Substitutions in a minibinder against ribosomal protein uS9

The binder covers a stretch of beta sheet on the small ribosomal subunit protein uS9 from Blochmanniella pennsylvanica, where exposed aromatic rings lie among lysines and arginines. Every structure and effect described here is predicted, and none is measured.

Target sequence: MNLNQYYGTGRRKTASARVFIKSGISNGRVIINKRTLDQYFPRNNTQSIIIRPLKITNLLDKLDIYITVKGGGISGQAGAICHGMTRALLQYDEKLRGVLRSVGLVTRDSREVERKKVGLRKARRRPQFSKR

Starting binder, 75 residues: GMEERLQEELEEARDVLEGLAEFAESEEQFLTFAGWYVESVLNDMDDPEMKERFFEIAMAMIAENLEKVKARLAQ

Structure prediction before any mutation:
């Protein structure tokens, strides 16, 4: 049986996240930077942001998920994880795009992702950054 | 500077690859996750020297962690 592996990245403010998903035989675990979800984000409001893509797609507790996150503050990191989770879920099942879009988790296709991915936007139009 | 940035990325890579080694259910799954991680980090780097140094050391870390995966699965 093919066990599927999925991956998505997310960004919010200065935070970035990498979301690794495996399906098949799962314990429904969400691990962030080697800690459990409760250990890394003890506040329920922050946890709700992170699991929201799983809840609206009815995948909570059905996937094992490993997340690495860095940069920004707590709200930025939660947003980055939510973004990365959404993108990984779209790799898992493209049919989820409709429901994820209906709640605002998917705003645009490749153009929006490409624009956000450039991480150099604050330096994008500075002709003098490359001097010699 | 670049040395400080590279050192930070390598410290993070060590932690991430160790976590993926514990998370993965097979050698193939670990290599797939590790490959995605390394590619993601390299795509965020613009300095070719930094990319090359990171890649070389990260490959060694992957080989080391692959042995940990093999040992765990043999138990």
């Amino acid at each position: 049986m093919n066990l599927n592996q999925y991956y998505g990245t997310g960004r919010r403010k200065t935070a970035s996240a990498r979301v690794f998903i495996k399906s098949g035989i799962s314990n429904g675990r969400v691990i962030i930077n080697k800690r459990t979800l409760d250990q890394y984000f003890p506040r329920n409001n922050t946890q709700s942001i992170i699991i929201r893509p799983l809840k609206i797609t009815n995948l909570l507790d059905k996937l094992d998920i490993y997340i690495t996150v860095k940069g920004g503050g707590i709200s930025g990191q939660a947003g980055a994880i939510c973004h990365g989770m959404t993108r990984a879920l779209l790799q898992y099942d493209e049919k989820l795009r409709g429901v994820l879009r209906s709640v605002g988790l998917v705003t645009r296709d490749s153009r929006e992702v490409e624009r956000k991915k450039v991480g150099l936007r604050k330096a994008r139009r500075r002709p003098q950054f490359s001097k010699r | 500077g670049m040395e400080e940035r590279l050192q930070e990325e390598l410290e993070e890579a060590r932690d991430v690859l160790e976590g993926l080694a514990e998370f993965a259910e097979s050698e193939e799954q670990f290599l797939t996750f590790a490959g995605w991680y390394v590619e993601s980090v390299l795509n965020d780097m613009d300095d070719p020297e930094m990319k090359e140094r990171f890649f070389e050391i990260a490959m060694a870390m992957i080989a080391e962690n692959l042995e940990k995966v093999k040992a765990r699965l043999a138990q």

The binder lays its first two helices across this sheet. Its L20, F23, F33, W36 and Y37 cover the patch around target Y7, F20 and Y66, while its acidic side chains pair with target R11, R18, K22, K34 and K70. Each variant is compared with its parent, the best design so far.

Q: Are E to D at position 12, W to H at 36 and V to A at 41 together expected to enhance or reduce affinity?

A: They are expected to reduce it. In helix 2, binder W36 spans target Q5, Y6 and Y7, whereas the smaller histidine reaches only Y7, and the pose shifts. Binder D12 keeps the salt bridges to target R18 and K70, and position 41 only grazes R18 either way. Lost ring surface is a plausible cause, though this variant cannot isolate it.

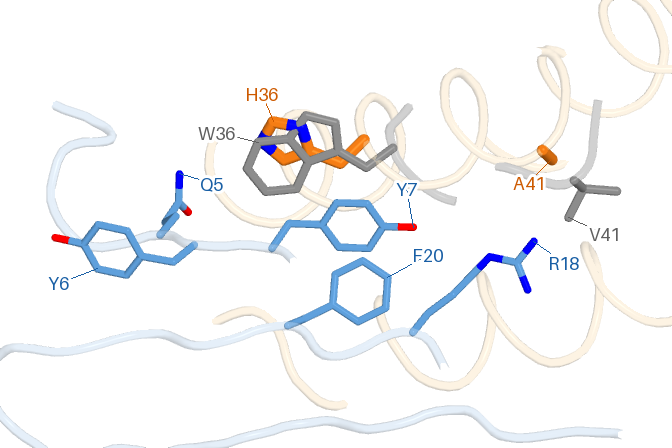
W to H at 36 and V to A at 41, with old side chains gray, new ones orange, and target Q5, Y6, Y7, R18 and F20 blue. Here and below, any dashes link polar atoms that lie close in one sampled model; a bond that most other predictions lack is treated as absent in the text.

Q: Up, down or flat: how does W to E at position 36 move predicted binding?

A: Far down. Glutamate hydrogen-bonds to target N2 and Q5 but gives up the packing along Q5 to Y7. The binder shifts, and its E9 loses the salt bridge to target K70. The new polar bonds apparently cannot repay the loss of a broad ring.

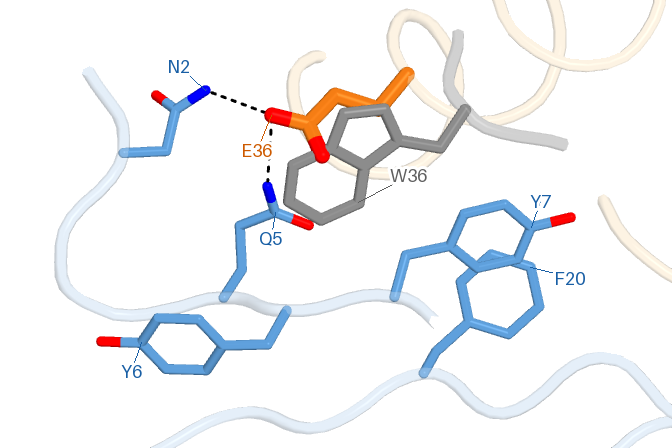
W to E at 36, beside target N2, Q5, Y6, Y7 and F20.

Q: Were the binder to carry E to D at positions 12 and 25, and E to R at 52, how would it fare?

A: Likely better, and this variant becomes the parent. In the binder's loop, D25 keeps the salt bridge to target K22 and, being shorter, no longer sits close to the like charge of target D64. Binder D12 retains only its bridge to target K70, and position 52 in helix 3 has no lasting contact before or after. Reduced repulsion may explain the gain, but no substitution here is tested alone.

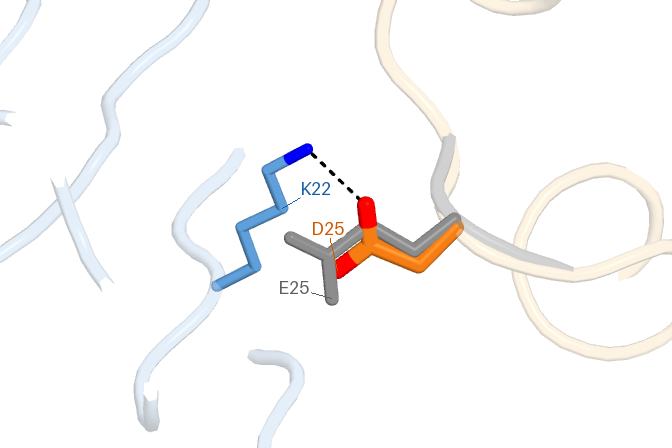
E to D at 25 beside target K22, with the old binder laid onto the new pose.

Q: Is A to E at position 60 expected to enhance or reduce affinity?

A: It is expected to do neither, so the parent stays. Neither side chain at this helix 3 position steadily touches the target.

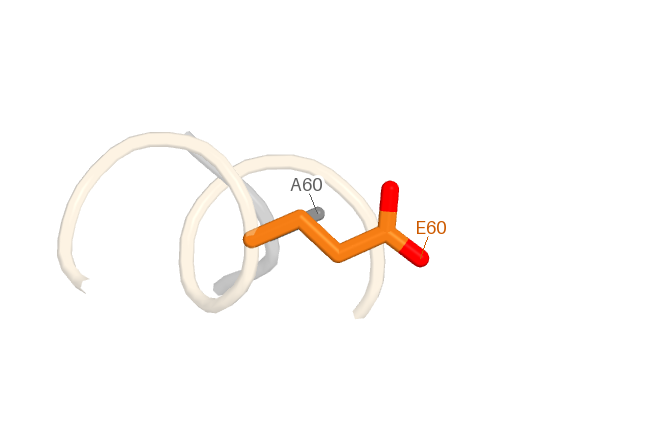
A to E at 60, with no target residue near enough to draw.

Q: Does predicted binding go up, go down or stay flat with G to I at position 19, W to M at 36 and M to W at 59?

A: It goes far down. Binder I19 in helix 1 gains contact with target K34 and T68, but position 36 loses target Q5 and position 59 loses target F129. In the shifted pose, binder F23 also gives up its backbone hydrogen bond to target K22. Added bulk at 19 and the missing ring at 36 could both contribute.

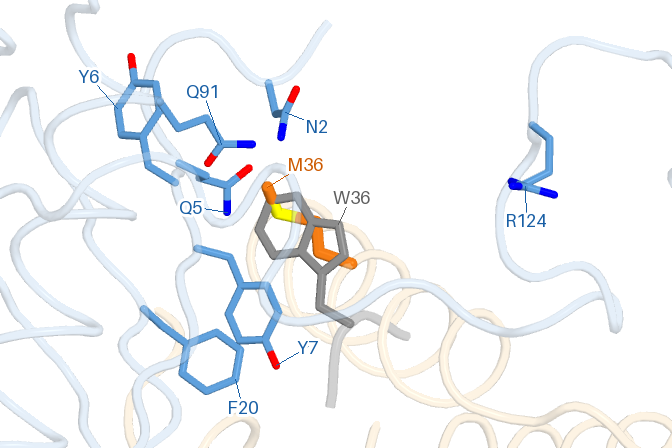
W to M at 36, with target residues including Q5, Y6, Y7 and F20.

Q: Were the binder to carry only W to H at position 36, how would it compare with the parent?

A: It would likely fare worse. Histidine rests against target Y7 and forms a backbone hydrogen bond with it, but no longer covers Q5 and Y6. The pose moves, and binder D12 loses its bridge to target K70. This substitution is unfavorable by itself, probably because its ring spans too little of the strand.

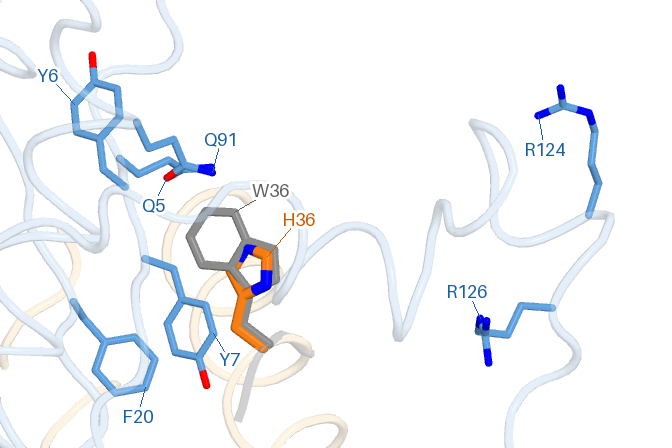
W to H at 36, with target residues including Q5, Y6, Y7 and F20.

Q: Are D to W at position 25, L to W at 31 and F to V at 33 expected to enhance or reduce affinity?

A: They are expected to reduce it greatly. The complex cannot be modelled reliably, so there are no new contacts to read. In the parent, D25 pairs with target K22, F33 lies against target Q5 and F20, and L31 has no steady partner. Removing a charge pair and an aromatic contact together may be too costly.

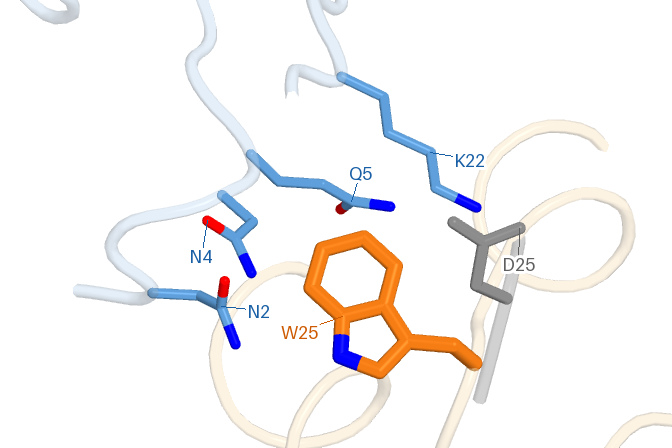
D to W at 25, with target N2, N4, Q5 and K22.

Q: Up, down or flat: what is predicted for binding with W to N at position 36, E to R at 39 and V to A at 41?

A: Far down. The small, polar N36 keeps only target Y7, positions 39 and 41 lose already faint contacts, and the binder shifts. Its Q29 and T32 both lose hydrogen bonds to target Q5. This resembles the earlier losses at 36, though the other substitutions may share the blame.

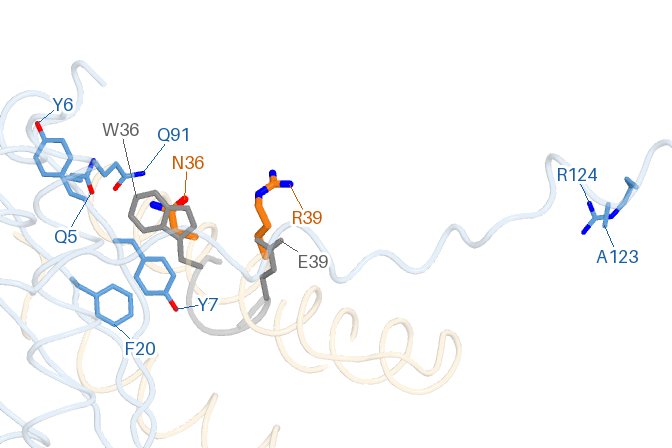
W to N at 36 and E to R at 39, with target residues including Q5, Y6, Y7 and F20.

Q: How would a binder carrying G to L at position 35 fare against the target?

A: Likely on par with the parent, which is kept. This helix 2 glycine only brushes target P127, and leucine finds no stable partner. The pose shifts and hydrogen bonds to target Q5 disappear, suggesting that those bonds matter little.

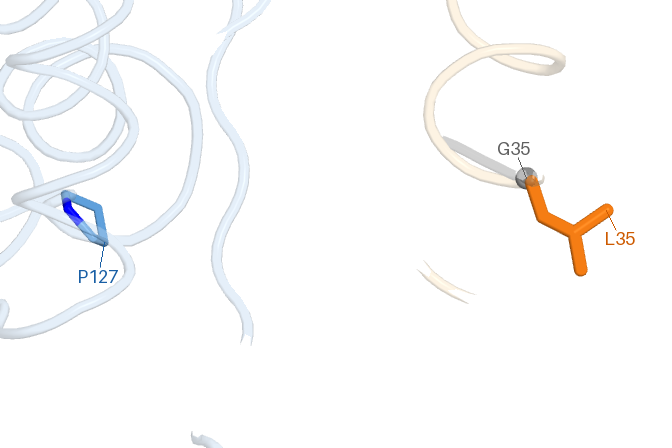
G to L at 35, near target P127.

Q: Is S to D at position 40 expected to enhance or reduce affinity?

A: It is expected to enhance it slightly, and is carried forward. Serine in helix 2 hydrogen-bonds to target R18. Aspartate makes this a salt bridge and also touches and hydrogen-bonds to target Y7. A carboxylate plausibly suits a site between an arginine and a tyrosine hydroxyl.

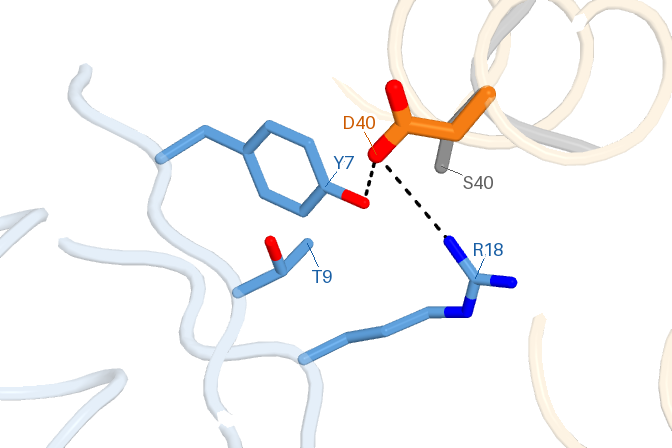
S to D at 40 beside target Y7, T9 and R18, with the old binder laid onto the new pose.

Q: Does F to T at position 33 send predicted binding up or down, or leave it flat?

A: Down. From helix 2, phenylalanine reaches target Q5, F20 and I21, while threonine reaches only F20. The binder shifts, and its D25 and Q29 no longer lie against target K22. The large ring probably helps seat the helix on the sheet.

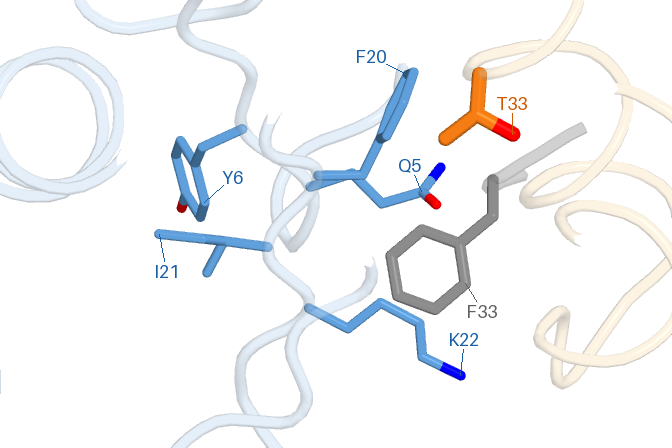
F to T at 33, among target Q5, Y6, F20, I21 and K22.

Q: Were the binder to carry V to A at position 16, T to I at 32 and D to S at 40, how would it fare?

A: Likely better, and all three pass into the new parent. Binder A16 nearly lets go of target T68, I32 keeps target Q5 but leaves N2, and S40 hydrogen-bonds to target Y7 and R18 without the salt bridge. In the shifted pose, binder D15 pairs with target K34 and binder L20 meets target Y66. Since aspartate at 40 is slightly favored when tested alone, the gain may come from 16 or 32 letting the helices settle differently.

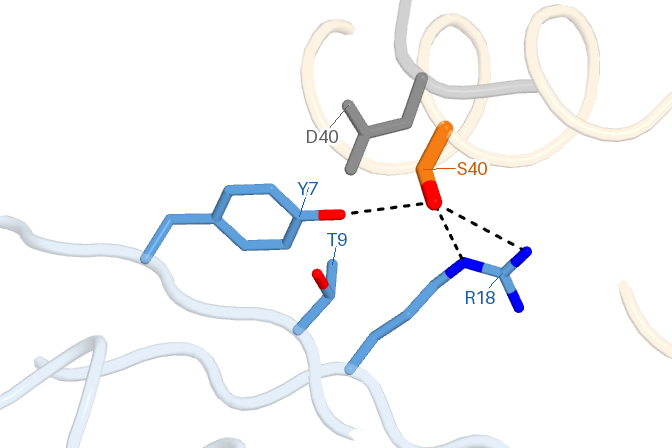
D to S at 40, beside target Y7, T9 and R18.

Q: Is A to Q at position 24 expected to enhance or reduce affinity?

A: It is expected to reduce it. This loop alanine hardly reaches target K22, and glutamine adds a hydrogen bond to it. However, binder D25 and Q29 lose their packing against that lysine, so the new bond seems to come at its neighbors' expense.

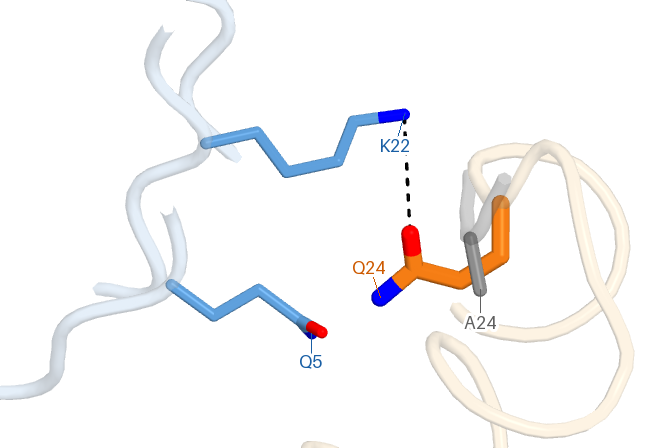
A to Q at 24, near target Q5 and K22.

Q: Up, down or flat: how do W to R at position 36, E to P at 56 and I to V at 62 affect predicted binding?

A: Flat, and the parent stays. Binder W36 covers target Q5, Y6, Y7 and F20, whereas arginine keeps only Y7. Positions 56 and 62 make no steady contact either way. Arginine's long, flat-ended side chain may partly replace the ring, or new backbone hydrogen bonds from binder L31 and E39 to target R132 and R126 may compensate. The contacts do not settle it.

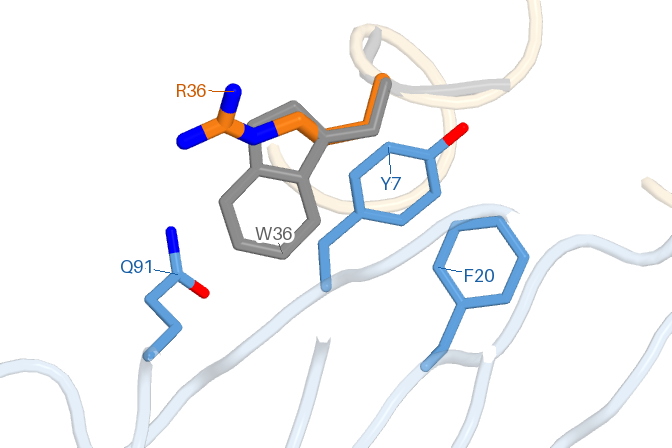
W to R at 36 beside target Y7, F20 and Q91, with the old binder laid onto the new pose.

The best design overall carries E to D at 12 and 25, V to A at 16, T to I at 32 and E to R at 52. It is predicted to bind far better than the start, with a confidently modelled interface.

Final sequence: GMEERLQEELEDARDALEGLAEFADSEEQFLIFAGWYVESVLNDMDDPEMKRRFFEIAMAMIAENLEKVKARLAQ

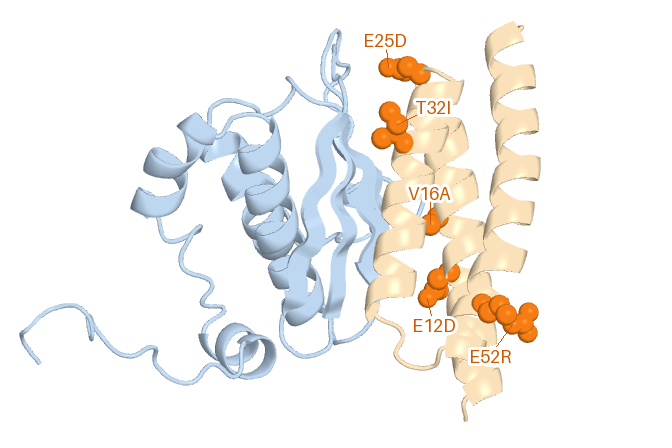
The final complex, with the target pale blue, the binder pale orange and side chains that differ from the start as orange spheres.

The predictions favor a binder with large, mostly aromatic side chains across the sheet: F33 and W36 over target Q5 to Y7 and F20, supported by L20, F23 and Y37, which no variant tests. Around them, acidic binder residues 9, 12, 15, 18, 25 and 44 meet the target's lysines and arginines. The favored designs have a short acid at 25, reaching target K22 while avoiding D64, and serine or aspartate at 40, facing target Y7 and R18. Alanine at 16 and isoleucine at 32 are supported only as part of a combination.

The predictions argue against shrinking binder F33, putting glutamine at 24, or replacing W36 with a smaller or acidic side chain. Arginine at 36 only breaks even, and in company with other substitutions. Changes at 35 and 60, which have little or no target contact, bring no predicted gain.